# Reading a minibinder's interface with a GntR-family regulator

The target is a GntR-family transcriptional regulator-like protein from Bacillales: MTMDFSRDKPIYSQLVDRICGDILKGQILLGDRLPSVREYAVETGVNVNTVQRVYKELEAMNITETKRGQGTFITTNEERIEGLRDDMKNKLAESFLTSIEALGFSKEEMLVVLKNKA

The starting design is a minibinder of 64 residues: SEERRRARLRKEIRRLRRAIERNVRELFEVEARGGSRADRRRIRALKAVIDALEFALEDAQKEL

Structure prediction before any mutation:
Amino acid sequence: MTMDFSRDKPIYSQLVDRICGDILKGQILLGDRLPSVREYAVETGVNVNTVQRVYKELEAMNITETKRGQGTFITTNEERIEGLRDDMKNKLAESFLTSIEALGFSKEEMLVVLKNKA
Amino acid sequence: SEERRRARLRKEIRRLRRAIERNVRELFEVEARGGSRADRRRIRALKAVIDALEFALEDAQKEL
């Protein structure tokens, strides 16, 4: 069963976000070994080269470290992961604000809407 | 026929995978050079092409 992706943004970036979300939710732990590029490609049904882009991006973000001959590991840097939490929240907020501005909604009126959502 | 349709899809999938491989290889090479305005422009172009190819591949795989 392959993963479903939104058409609104690149597939590799959606995978980066999913892995980061799994880390923040505690489903992937600090110091954990990620599957190899090939293993992850098989598991997700995603092209090997796309997975390579994902793993390169995670390393560039300092979320992972590749140890030659051993694989790719989630950082044990707790401060970086706390920073990732903030980064992800800010990314969502920026996207939200851009979207509501395009429709002519104020931040204040949308805060009321969000507060009333259960 | 269904057999002919699947054969065409498998051929298209192989073509798309090779195109992605070539473009990702070039993307990594240009990124390793880094810095110039021309390199940055090429990186953006490569990313756009790769993104489109990735969706095309997913669409073809779902039809198979």

The binder lays two helices against the target. Helix 1 meets target N49, Q52, R53 and K56. Helix 2 shares R53, touches target N47 and T50, and reaches the target's N-terminal stretch, from D4 to I11. All structures and binding outcomes here come from computation, not measurement.

Each variant is made from the template, meaning the best design so far, and is compared with it.

## The asparagines and the middle of the site

R17D swaps a positive side chain on binder helix 1 for a short negative one. The original arginine only grazes target N47. Is predicted binding diminished in the R17D variant?

Result: No, it is predicted to be enhanced, and R17D enters the template. Binder D17 forms a hydrogen bond with target N47, and binder I20 now rests against N47 too. A carboxylate is a good acceptor for an asparagine's amide, which probably helps this part of the helix settle.

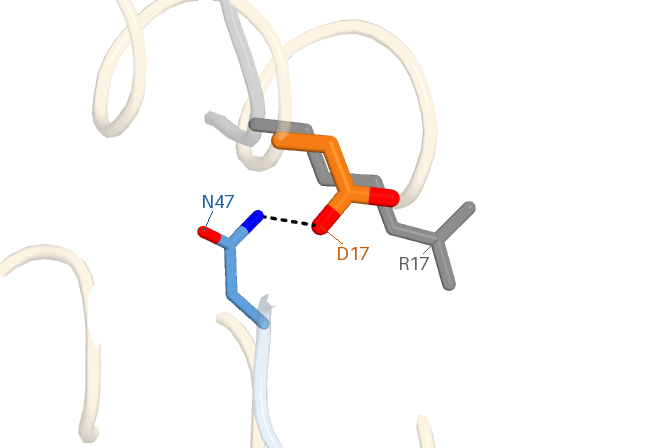
R17D beside target N47, with the old side chain in gray, the new one in orange and the target in blue. In every panel, a dashed line is a polar contact in that particular model; the description keeps to bonds found in a majority of the models.

Binder E21, a turn farther along, lies against target N49. E21N shortens it and removes its charge. Should we expect this mutation to boost binding?

Result: No, expect a steep decline. The variant cannot be placed on the target with confidence, so there are no new contacts to inspect. Glutamate's reach may matter, or its charge may suit this generally basic site.

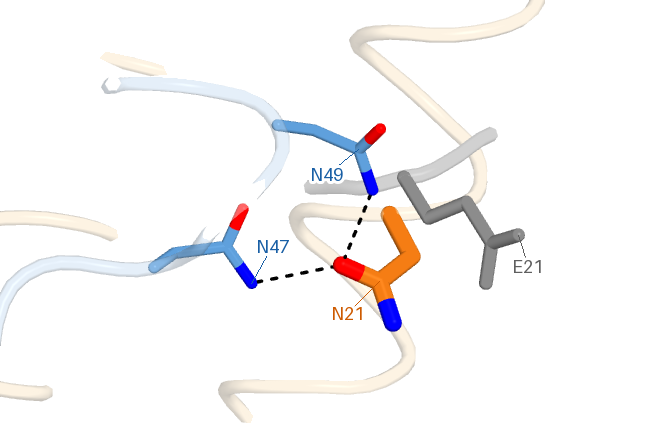
E21N with target N47 and N49.

On helix 2, binder E54 sits against target T50, hydrogen-bonds to it and forms a salt bridge with target R53. Does the E54F variant still hold onto the target as well as before?

Result: No, it is predicted to hold on far less well, and no reliable complex emerges. Phenylalanine's ring cannot make the hydrogen bond, and it is probably too bulky for this largely polar spot.

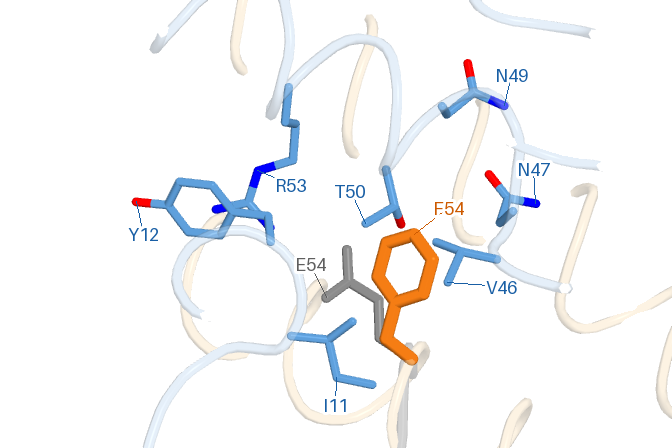
E54F laid onto the template's pose, among target residues including I11, N47, T50 and R53.

## Helix 1 at the basic patch, helix 2 at the N-terminal stretch

Binder E31 forms a salt bridge with target K56. E31Q keeps nearly the same shape without the charge. Which bin does it belong in: stronger binder, weaker binder or no change?

Result: A much weaker predicted binder, with no dependable placement on the target. Since the two side chains are so alike in size, the negative charge is the likely contribution of E31.

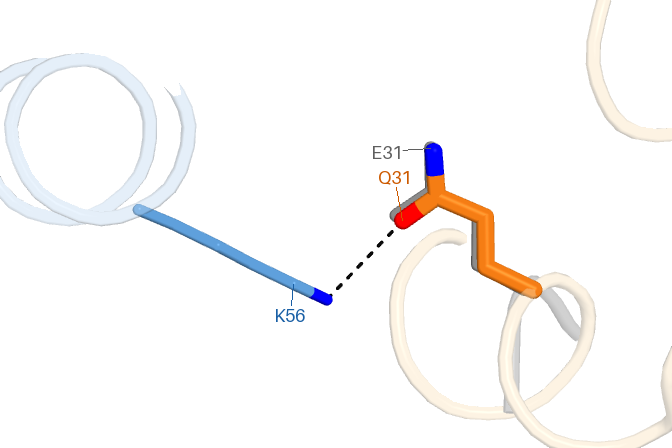
E31Q with target K56.

D17P and F28K come together. Binder D17 hydrogen-bonds to target N47, while binder F28 lies across target Q52, R53 and K56. Is the binder improved by this pair?

Result: It appears not; predicted binding worsens sharply, and the bound arrangement is uncertain. Proline can disturb a helix and lacks aspartate's carboxylate, while lysine brings a positive charge toward two basic target residues. Either could be responsible.

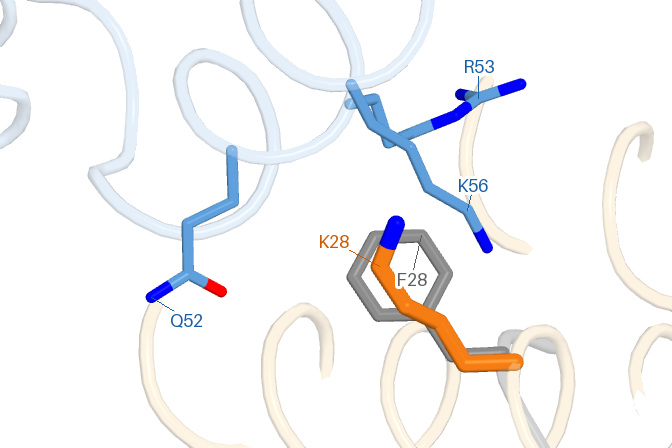
F28K laid onto the template's pose, with target Q52, R53 and K56.

L27F enlarges a binder leucine that just brushes target R53. Its companion, D59N, neutralizes the binder aspartate paired with target R7. Do they compromise binding relative to the template?

Result: Yes, modelled binding is severely compromised, with no trustworthy pose. Losing the charge opposite R7 is one plausible cause and crowding by the new ring is another, but this variant cannot separate them.

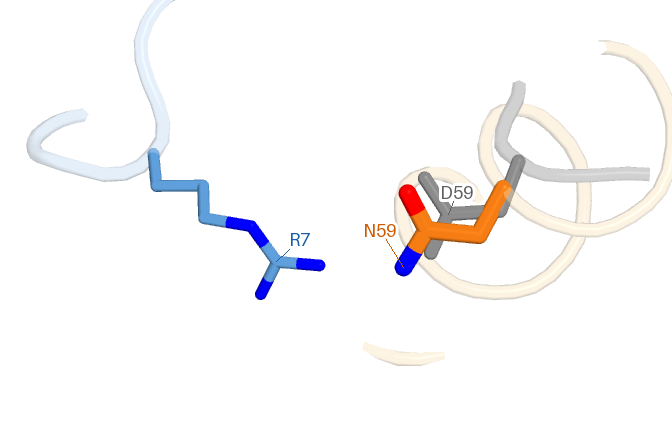
D59N with target R7.

L27E changes the same binder leucine alone, putting an acid where there is only a glancing contact with target R53. Is predicted binding diminished in this variant?

Result: Yes, it is predicted to be diminished, even though binder E27 forms a salt bridge with target R53. The contacts do not explain the decline. One possibility is that the new pair fails to repay the cost of drawing a charged group partly out of water.

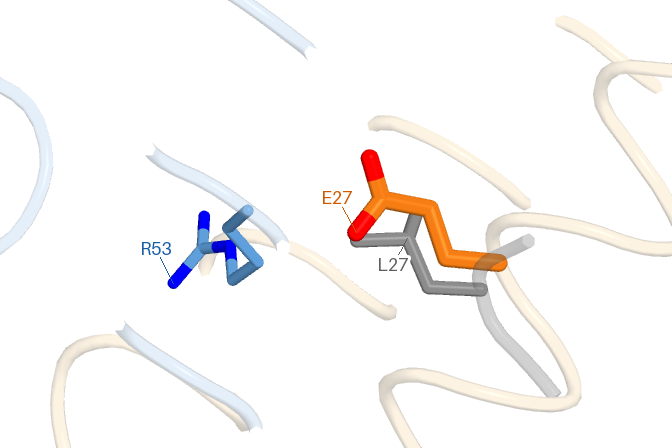
L27E with target R53.

E58N and Q61S shorten two side chains near the end of helix 2. Binder E58 rests on target F5, and binder Q61 scarcely reaches target G45. Should we expect the pair to boost binding?

Result: Yes, a boost is predicted, and both mutations join the template. Binder N58 lightly touches target T2, M3, F5 and I11, while S61 has no lasting contact. Removing a charge from beside hydrophobic residues may help, but the contacts give no clear explanation, and neither mutation can take the credit alone.

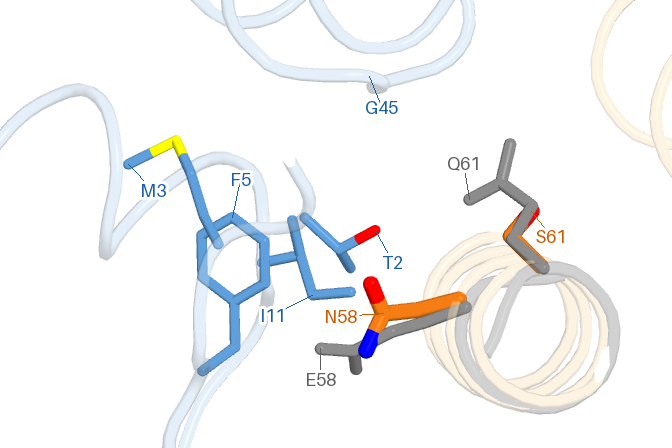
E58N and Q61S with target T2, M3, F5, I11 and G45.

F28T replaces the binder ring that covers target Q52, R53 and K56. Alongside it, K62T replaces a binder lysine that leans on target T2 and pairs with target D4. Does this variant hold on as well as the template?

Result: No, its predicted hold is far weaker. Binder T28 makes no steady contact, and T62 only skims target T2. Binder L27 gains packing against target R53, but binder I50 and D51 lose their contacts with that arginine, and binder E31 loses its bridge to target K56. The threonines seem too short to do the old jobs, though their shares of the damage are unknown.

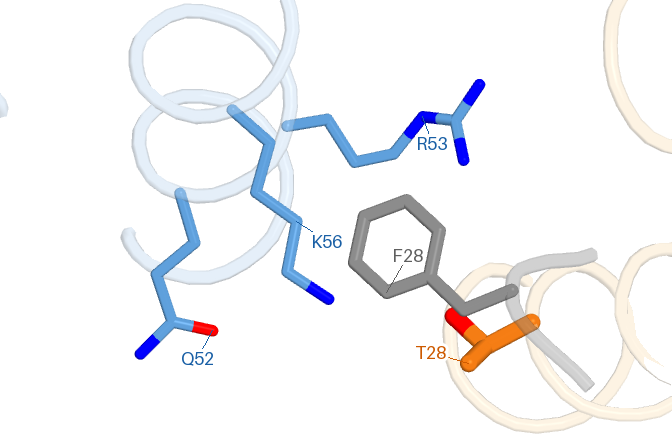
F28T with target Q52, R53 and K56.

F28E, on its own, offers an acid to target Q52, R53 and K56 in place of the binder's ring. How would you sort it: stronger, weaker or unchanged?

Result: Predicted to be weaker. Binder E28 forms salt bridges with target R53 and K56, and binder E31 switches from K56 to R53. Binder L27 gains contact with R53 as I50 and D51 lose theirs, and binder D17 adds a backbone hydrogen bond with target N47. The new charge pairs apparently cannot replace a broad ring lying on the long stems of the target's side chains.

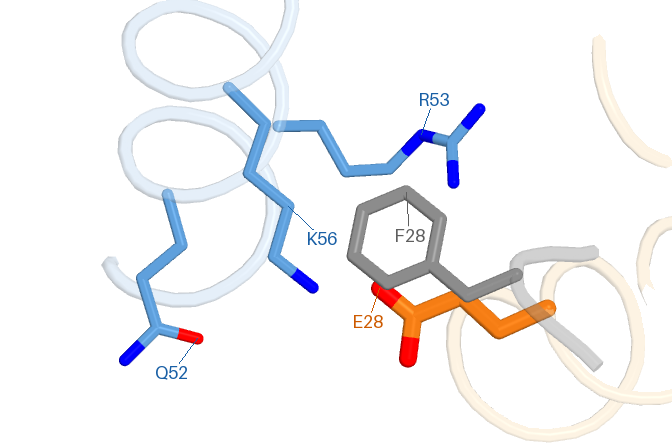
F28E with target Q52, R53 and K56.

L57K puts a charge where binder L57 rests against target N47, and D59E lengthens the binder acid paired with target R7. Is the binder improved by the two together?

Result: It appears not; predicted binding is about the same, and the template stays. Binder K57 hydrogen-bonds to the backbone of target G45, and E59 keeps the bridge to target R7. Elsewhere, binder D17 and E54 gain hydrogen bonds with target N47, and L27 meets target R53. Binder F28 loses target Q52, while I50 and D51 lose R53. The gains and losses may simply cancel.

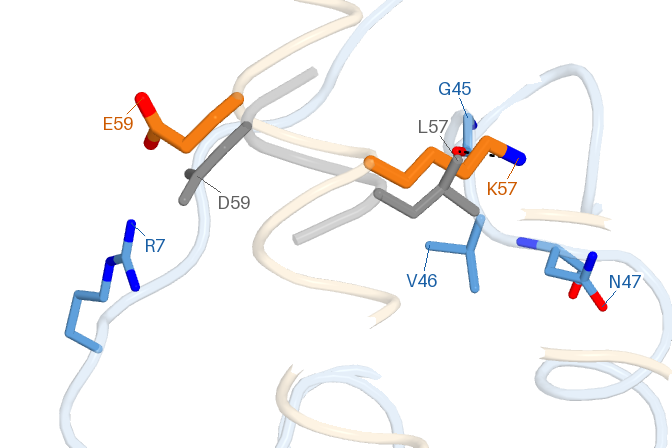
L57K and D59E with target R7, G45, V46 and N47.

F28D tries a shorter acid in place of the binder ring on target Q52, R53 and K56. Does it compromise binding relative to the template?

Result: Yes, computed binding suffers. Binder D28 hardly reaches target R53 and K56. Binder E31 loses its bridge to K56, and I50 and D51 lose R53, although D17 adds a backbone hydrogen bond with target N47 and L27 settles against R53. Every replacement tried at position 28 is consistent with a need for a large nonpolar surface.

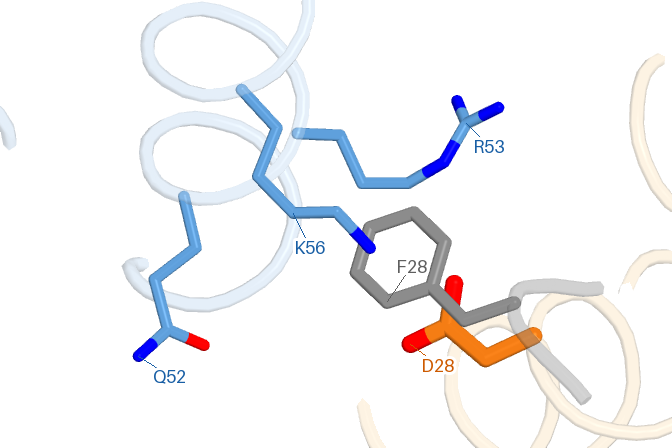
F28D with target Q52, R53 and K56.

## Helix 2 around target R53

Binder K47 makes only a faint contact with target R53. K47E reverses its charge. Is predicted binding diminished in the K47E variant?

Result: Yes, the prediction is diminished binding. Binder E47 still only grazes target R53, and binder D51 loses its salt bridge to that arginine. That loss may contribute, but it also occurs with L57K and D59E at no net cost, so the explanation is incomplete.

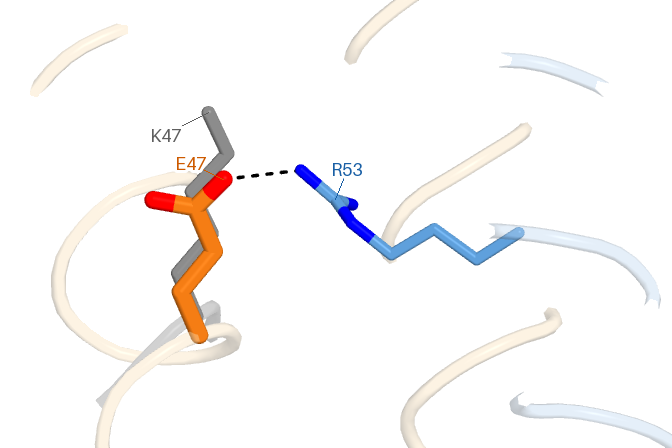
K47E with target R53.

Binder D51 sits against target P10 as well as pairing with target R53. D51Q makes it longer and neutral. Should we expect a boost?

Result: No, expect a large decline, with no convincing bound pose. The missing charge, a poorer fit against P10, or both could account for it.

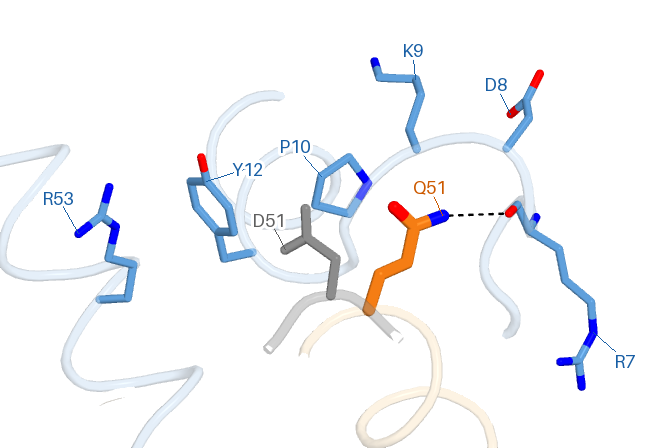
D51Q among target residues including K9, P10, Y12 and R53.

K47R keeps the positive charge of the binder lysine at the fringe of target R53, but carries it on a larger group. Does this variant still hold on as well as before?

Result: No, it is predicted to hold on less well. Binder R47 brings its charge close to target R53, which suggests repulsion. Since glutamate also fares worse, charge alone does not explain the preference for lysine, which may simply disturb its neighbours least.

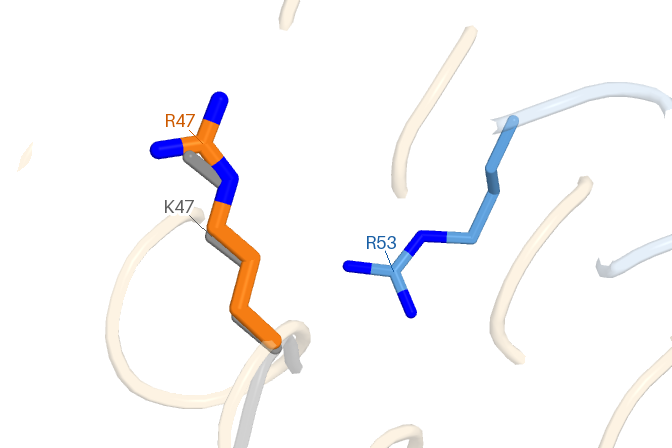
K47R with target R53.

## Helix 2 around target I11

In the current template, binder E54 lies against target I11 and T50, hydrogen-bonds to T50 and bridges to target R53. E54D shortens it by one methylene group. Is that a stronger binder, a weaker binder or no change?

Result: A stronger predicted binder, and E54D enters the template. Binder D54 keeps the packing and the hydrogen bond but gives up the salt bridge, while binder L27 gains packing against R53. Together with E54F, this suggests that a compact polar fit at target T50 matters more here than reaching the arginine.

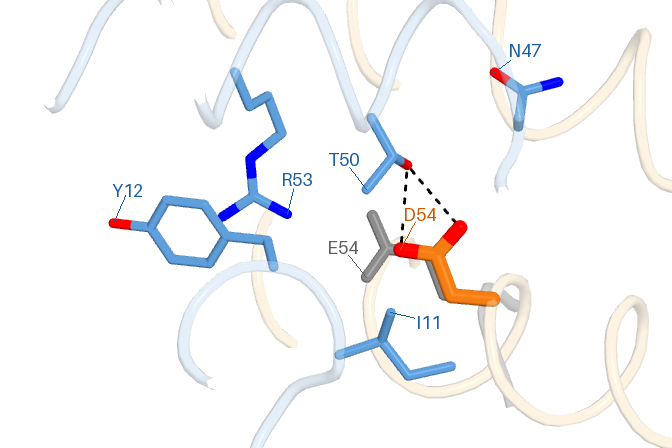
E54D with target I11, Y12, N47, T50 and R53.

L57S trims the binder leucine that rests on target N47. With it, N58Q lengthens the binder asparagine that, in this template, hydrogen-bonds to the backbone of target M3. Is the binder improved by this pair?

Result: It appears not; predicted binding hardly changes, and neither mutation is kept. Binder S57 has no lasting contact, while Q58 lies against target F5 and I11 and hydrogen-bonds to the backbone of target G45. A gain at one position may offset a loss at the other.

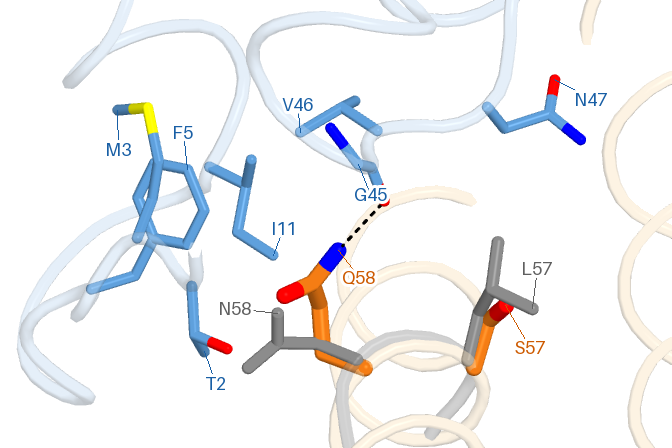
L57S and N58Q among target residues including M3, F5, I11, G45 and N47.

## The whole interface

The best design carries R17D, E54D, E58N and Q61S. It is predicted to bind far better than the start, and its interface is modelled with confidence.

Its sequence is: SEERRRARLRKEIRRLDRAIERNVRELFEVEARGGSRADRRRIRALKAVIDALDFALNDASKEL

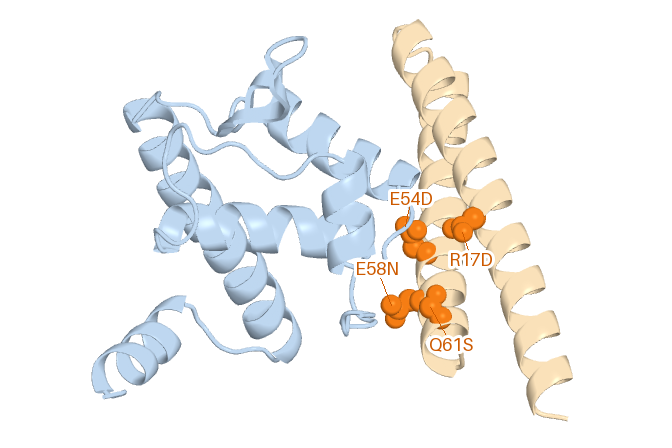
The final complex, with the target in pale blue, the binder in pale orange and the side chains that differ from the start as orange spheres.

At the target's basic patch, the predictions favor nonpolar packing bordered by acids. Binder F28 covers target Q52, R53 and K56, while binder V24, L27 and I50 surround R53. Binder E31 pairs with target K56, and D51 with R53.

At target N47, N49 and T50, they favor acids of suitable length: aspartate at binder positions 17 and 54, and glutamate at 21.

Along the target's N-terminal stretch, the favored design keeps an acid at binder position 59 for target R7 and a lysine at 62 for target D4, with small neutral polar residues at 58 and 61. These positions change only in pairs, so their individual roles are less certain. Binder F55 spans target S6, R7, K9 and I11 but is never varied.

The predictions disfavor removing the ring at binder position 28, replacing the acids at 21, 31 or 51 with the amides tried, putting a bulky ring at 54, and exchanging K47 for arginine or glutamate. They also favor keeping the nonpolar side chains at 27 and 28 over acids, even when those acids form new salt bridges.